# Side-chain swaps in a nanobody against a YCII-related protein

The target was a YCII-related domain-containing protein from Actinomycetota, possibly a single domain of it.

Target sequence: MPQFAVLIYDKEIPFEEFPPEILAGHEAVEGKVDGAGAKIVTAYATQPSATARTVRGDKVSEGPFQSGKSQLTGVFVIEARDIDHAAEVAGFVPIMDGAVEVRPLLGEE

Starting nanobody: EVQLVESGGGLVQPGGSLTLSCAASGSVSSNSPMAWYRQAPGKKRELVAGILLGDIRKYMDSVKGRFTISRDNAKNSVYLQMNSLRAEDTAVYYCTAFVFDRRTEEVTQYWGQGTLVTVSS

Backbone model:
């Protein structure tokens, strides 16, 4: 099956403020992805966006590339039949105030 | 059925260390989120540290750099290493796990009975 990047953009709050339903949603996501006939290949969460460095040519600046209330917080790679199936599966990702973006990975022909 | 059993609490002086353990029995997957909450007398229960999908580890701000959560999947156990303990860390510490049921597509949150940590001069 082709592979897709699943890019998670969400608001950033202190971990102690995470709602229990968000933690429960993280448990449910793997099982729901599997039950829908897709597969999580890998998953990573990033440190807060304030820890980022932005590199443009030979210049390095502190912080994320773009400002905003929603910041990149995580990345999955999934296997799914097509982009429509991948988008359905991305809807299982728990989000507080943000969005999940799905893009095909290069090399899947 | 899932059961969670905490251990390792006790009395310790400020600046001291403790390791809390949480042994899970039953069907807890290696990717199931598990977390530590604590509740001090007269206060609401608060999320302290968690280990999430992909072995992602997160901490409340006041314990960052002092507490470390870890998981041993072979023993079905989660640990909380607590260093540089302070009086404000005094609380009952609870282990919790979230378990997905594929038949019902529901998540159940299970709790341990708690283990008391007292930080006192």
């Amino acid at each position: 099956m082709p592979q897709f990047a699943v890019l998670i953009y969400d608001k950033e709050i202190p971990f102690e403020e995470f709602p229990p339903e968000i933690l429960a949603g993280h448990e449910a996501v793997e099982g729901k992805v599997d039950g829908a006939g897709a597969k999580i290949v890998t998953a990573y969460a990033t440190q807060p966006s304030a820890t980022a460095r932005t590199v443009r040519g030979d210049k390095v600046s502190e912080g994320p590339f773009q400002s905003g209330k929603s910041q990149l917080t995580g990345v999955f790679v999934i296997e799914a039949r097509d982009i429509d199936h991948a988008a359905e599966v991305a809807g299982f990702v728990p989000i507080m105030d943000g969005a999940v973006e799905v893009r095909p990975l290069l090399g899947e022909e | 059925e899932v059961q969670l059993v905490e251990s390792g609490g006790g009395l310790v002086q400020p600046g001291g260390s403790l390791t809390l353990s949480c042994a899970a029995s039953g069907s807890v997957s290696s990717n199931s989120p598990m977390a530590w909450y604590r509740q001090a007398p007269g206060k609401k229960r608060e999320l302290v540290a968690g280990i999430l999908l992909g072995d992602i580890r997160k901490y409340m701000d006041s314990v960052k750099g002092r507490f470390t959560i870890s998981r041993d999947n072979a023993k079905n156990s989660v640990y909380l290493q607590m260093n540089s303990l302070r009086a404000e860390d005094t609380a009952v510490y609870y282990c919790t796990a979230f378990v997905f049921d594929r038949r019902t597509e529901e998540v159940t949150q299970y709790w341990g009975q708690g283990t008391l940590v007292t930080v006192s001069s």

All structures and binding effects described here were predicted by computation, and none was measured.

## CDR1 and CDR2 at the target surface

The first candidate combined S30D and K58M and was predicted to be beneficial. Binder position 30 made no lasting contact in either form. In CDR2, K58 had rested against target F15, whereas methionine reached both F15 and F18, and binder L53 also met target E30. A flexible, nonpolar chain plausibly suited the aromatic rings, although neither swap was tested alone. This candidate became the incumbent, the design on which further swaps were made.

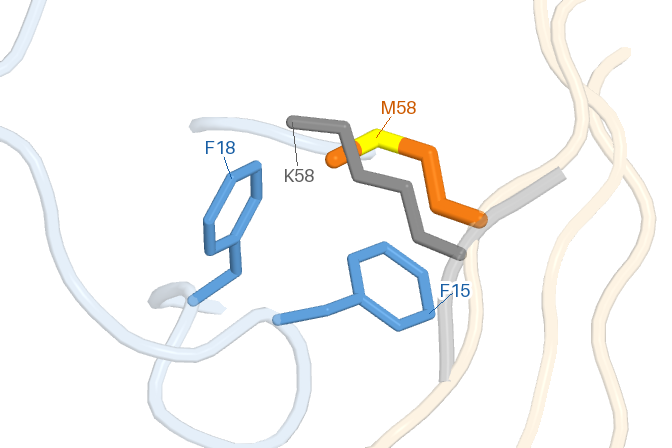
K58M beside target F15 and F18, with the old side chain gray, the new one orange and target residues blue. Each close-up shows one of several predicted models, with close polar atoms joined by dashes; the description keeps to bonds found in a majority of the models.

P33T, in CDR1, was predicted to be strongly beneficial. Proline had simply leaned on target H26 and E27, while threonine hydrogen-bonded to E27 through both backbone and side chain. Proline has neither an amide hydrogen nor a hydroxyl to offer a carboxylate, which probably explained the gain. Binder N31 and S32 lost their hydrogen bonds to the target, but binder L52 settled against target F15 and L23, and binder L53 moved from target E30 to H26. T33 joined the incumbent.

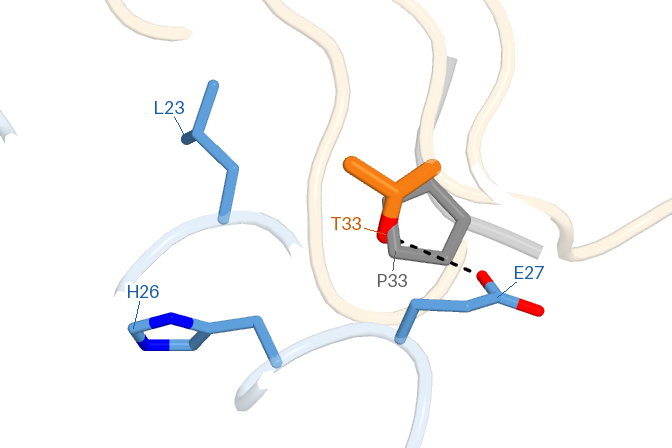
P33T with target L23, H26 and E27.

Pairing G50D with E105D was predicted to be deleterious. The new aspartates lay against target F15 and K32, respectively, while binder L52 lost target F15 and L23, and binder L53 lost H26. A charge crowded beside an aromatic ring seemed the likelier culprit, but the pair did not separate the effects. Neither swap was kept.

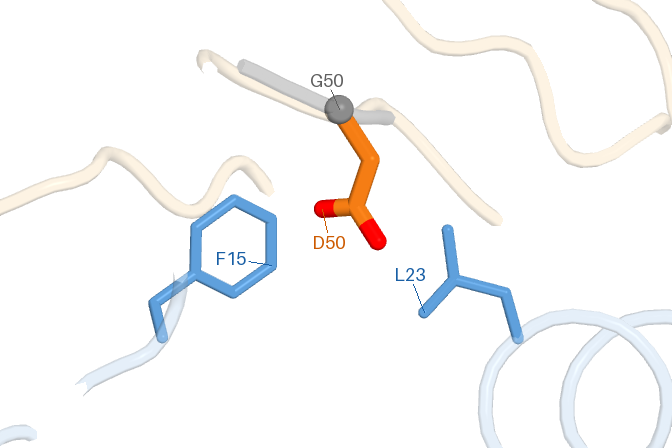
G50D near target F15 and L23.

## CDR3 and the contacts around target F15 and E27

The CDR3 swap F100Y was predicted to be neutral. Like phenylalanine, tyrosine lay along target E27, A28, G31 and K32 and made a backbone hydrogen bond to E27. The extra hydroxyl apparently added little on this helix, and the incumbent retained F100.

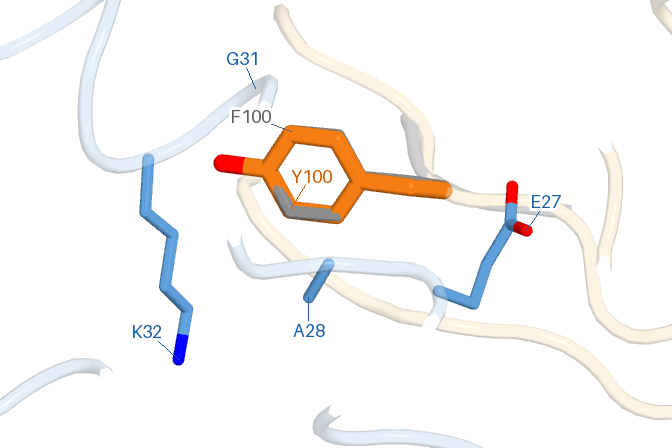
F100Y alongside target E27, A28, G31 and K32.

The next candidate, M58I, was predicted to be strongly deleterious and was dropped. Isoleucine kept target F15 but no longer reached F18. Binder L52 lost target F15, L53 lost target H26, and D61 lost its backbone hydrogen bond to target E16, despite new contacts from binder Y37 and F98. These scattered changes suggested that branching close to the backbone disturbed the wider fit.

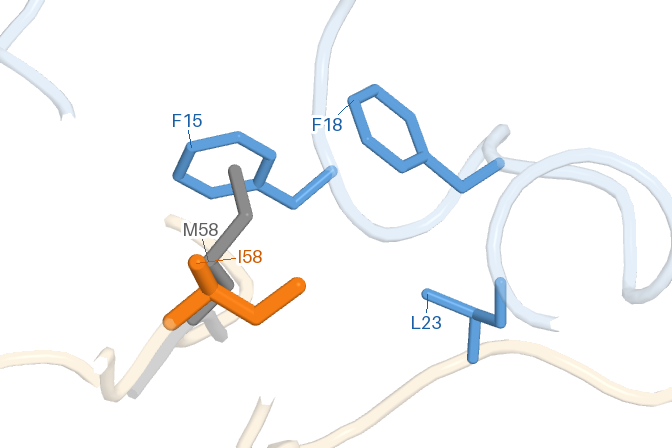
M58I with target F15, F18 and L23.

Together, T33R and F100D were predicted to be strongly deleterious. The nanobody could not be placed reliably, so there were no new contacts to interpret. Both original residues had engaged target E27. Arginine may have been too bulky and aspartate may have been repelled, but those were only guesses. The incumbent stood.

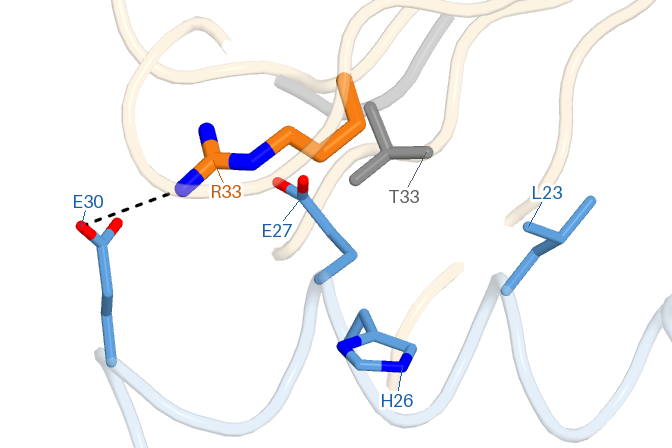
T33R and target L23, H26, E27 and E30.

V99L was predicted to be neutral and was not adopted. Valine and leucine both only grazed target E27, so the larger chain seemed to have little to work with. Binder V107 lost its contact with target A28 at no evident cost.

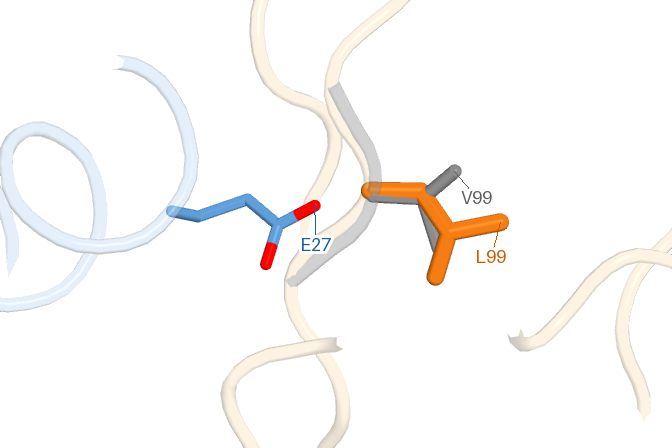
V99L near target E27.

A candidate carrying M58G and F100Y was also predicted to be neutral. Tyrosine again preserved the contacts of F100, while glycine gave up target F18 and scarcely reached F15. Binder I56 picked up target Y44. Since F100Y alone had changed little, methionine appeared dispensable, and the trouble with isoleucine more likely lay in its shape than in the missing F18 contact. The incumbent kept M58 and F100.

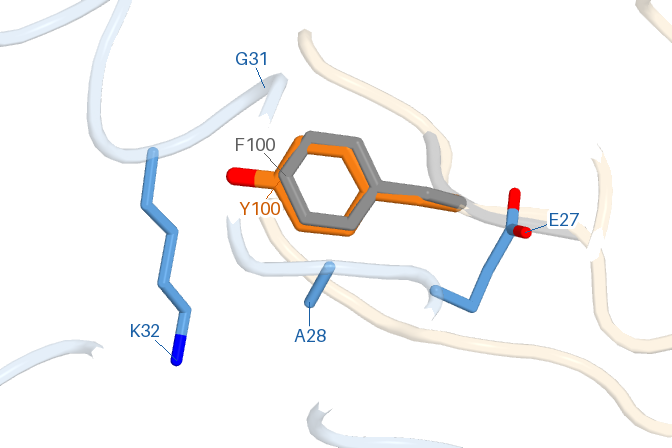
F100Y with target E27, A28, G31 and K32.

The combination of F100L and R102K was predicted to be deleterious. Leucine only brushed target E27 and G31 and lacked the backbone hydrogen bond, while lysine did not maintain arginine's salt bridge to target D34. Contacts gained by binder N31 and I56 did not compensate. Losing either the broad ring or the charge pair could have been responsible, and both swaps were discarded.

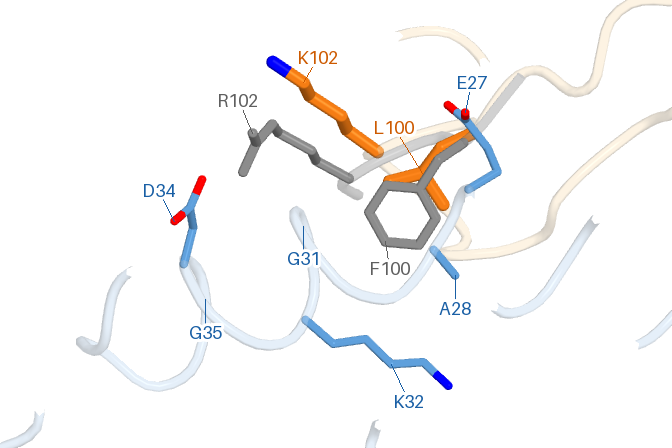
F100L and R102K with target E27, A28, G31, K32 and D34.

L52T with I56E was predicted to be strongly deleterious. Binder L52 had nestled against target F15, L23 and H26, and I56 against target A45, but neither replacement held a stable contact. Binder L53 and M58 also lost contacts, and F100 lost its hydrogen bond. Polar chains probably suited this largely nonpolar surface poorly, though the blame could not be divided. The incumbent was unchanged.

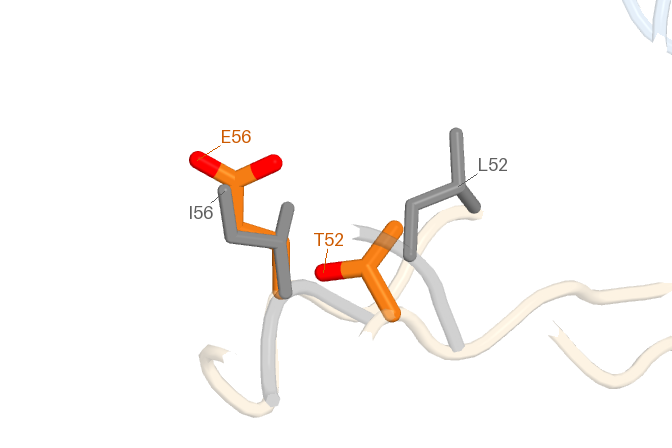
L52T and I56E, with the old binder overlaid on the new pose and no target residue near enough to draw.

V99D was predicted to be neutral. Where valine had made only glancing contact, aspartate put a negative charge near target E27. The expected repulsion carried no clear penalty, perhaps because this position lay at the margin of the interface. V99 stayed.

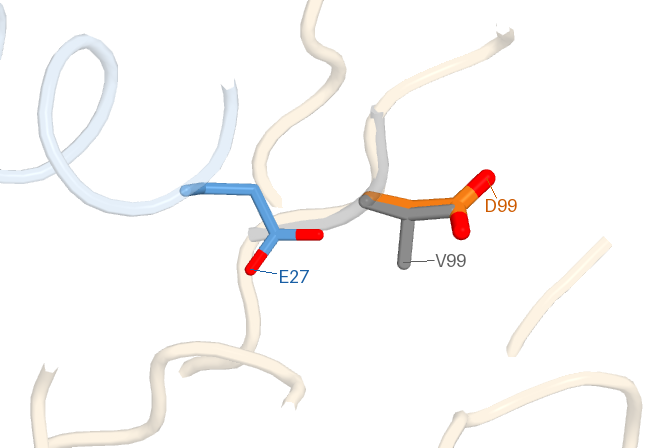
V99D beside target E27.

In CDR1, S32R was likewise predicted to be neutral and was left out. Serine had hardly reached target E27, whereas arginine formed a salt bridge with it, and binder V107 lost its own E27 contact. Charged groups must shed water to pair, so the bridge may have returned no more than it cost.

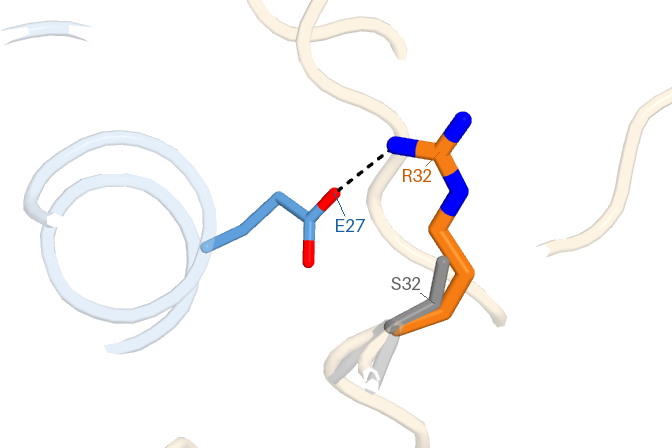
S32R beside target E27.

## CDR2 and the neighboring helices and strands

The single swap G50Q was predicted to be strongly deleterious and was rejected. Glycine had only skimmed target F15. Glutamine pressed against F15 and L23, the very target residues that binder L52 now lost, and binder L53 again lost target H26. The same losses had accompanied G50D, suggesting that glycine left room for the leucines to sit against the target.

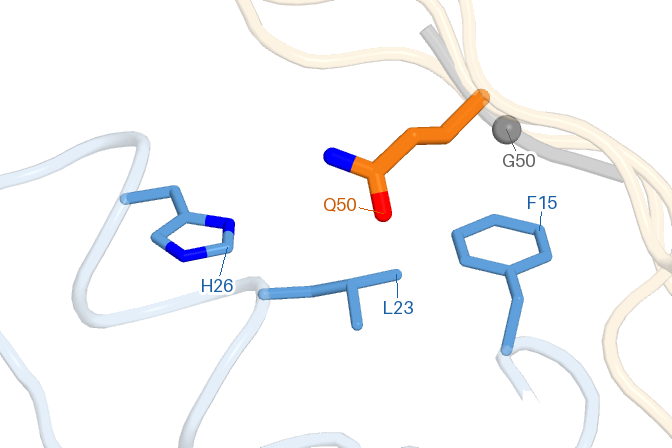
G50Q with target F15, L23 and H26.

G54R was predicted to be beneficial. Glycine had made no persistent contact, but arginine formed a salt bridge with target E30 and hydrogen bonds to the backbone of target I40 and V41. Its long chain and multiple donors apparently let it span a helix and a strand. R54 was carried into the incumbent.

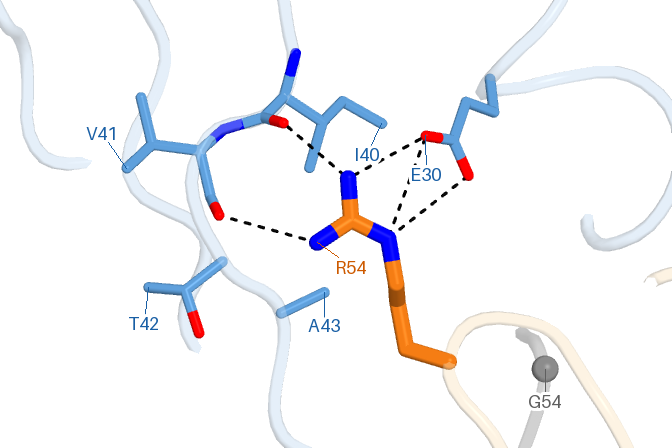
G54R with target E30 and strand residues I40 to A43.

Swapping in L53Y and R54K together was predicted to be deleterious. Tyrosine traded leucine's contact with target H26 for E30, I40 and A43. Lysine lost arginine's salt bridge and hydrogen bonds, merely grazing target A43, and binder L52 lost target F15. Lysine's smaller charged group may have been inadequate, or tyrosine may have taken its space. The incumbent kept L53 and R54.

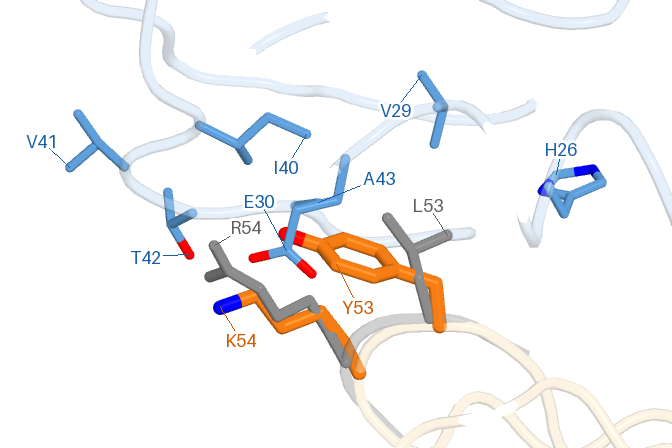
L53Y and R54K with target H26, E30, I40, V41 and A43.

## The loops around target F15 to E27

A candidate with T33Y and M58Y was predicted to be strongly deleterious and was set aside. No dependable arrangement of the complex emerged, so contacts could not explain the result. Large rings may have disrupted threonine's bonding to target E27, the fit beside target F15 and F18, or both.

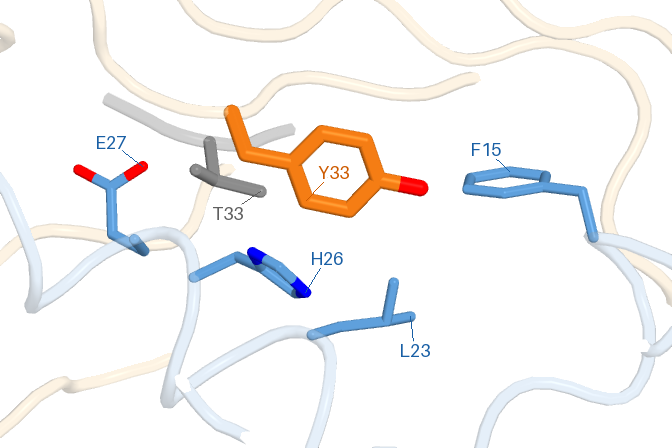
T33Y and target F15, L23, H26 and E27.

L53I plus Q109I was predicted to be deleterious. Binder I53 left target H26 and only brushed E27, while I109 lay against target P20 and A24, where glutamine had hardly reached P20. Binder Y37, L47 and F98 gained contacts, but L52 lost target F15 and H26, and T33 no longer rested against E27. The gains near target P20 seemed not to repay those losses, although neither swap was isolated. Neither was kept.

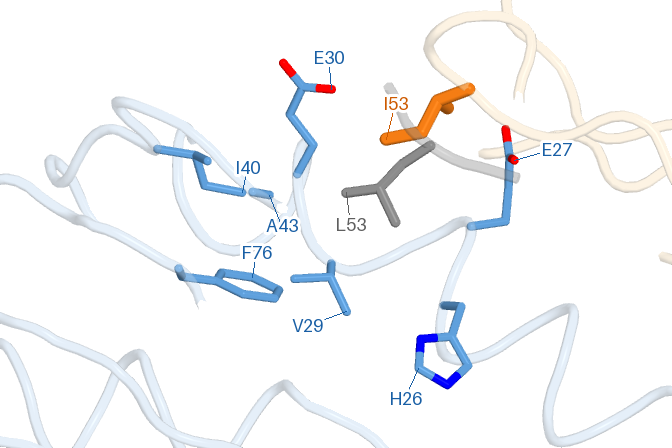
L53I with target H26, E27, E30, I40 and A43.

## The interface as a whole

The best design was the last incumbent, carrying S30D, P33T, G54R and K58M. Together, these swaps were predicted to be strongly beneficial relative to the start.

Final nanobody: EVQLVESGGGLVQPGGSLTLSCAASGSVSDNSTMAWYRQAPGKKRELVAGILLRDIRMYMDSVKGRFTISRDNAKNSVYLQMNSLRAEDTAVYYCTAFVFDRRTEEVTQYWGQGTLVTVSS

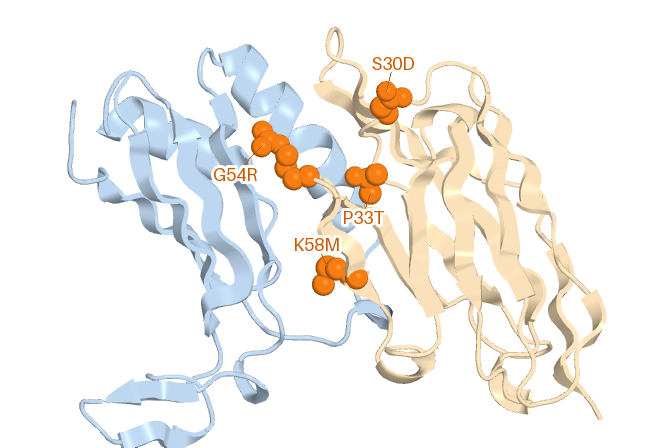
The final complex, with the target pale blue, the binder pale orange and side chains that differ from the start as orange spheres.

The predictions favored a binder that met the target's acidic helix with well-placed hydrogen-bond donors: a small threonine at binder position 33 for target E27, and an arginine at 54 linking target E30 to the backbone of I40 and V41. They also favored nonpolar chains at binder positions 52, 53 and 56, facing target F15, L23, H26, Y44 and A45, with glycine at 50 apparently leaving them room. Either phenylalanine or tyrosine served at binder position 100, while binder L47, M60, D61, F98 and V107 completed the interface.

Binder positions 32 and 99 tolerated the swaps tried, and 58 accepted methionine or glycine but not isoleucine. The predictions argued against filling position 50 and, less certainly because the swaps came in pairs, against bulk at 33, polar chains at 52 and 56, reshaping 53 and removing the ring at 100. Added contacts were generally not favored when they displaced the CDR2 leucines.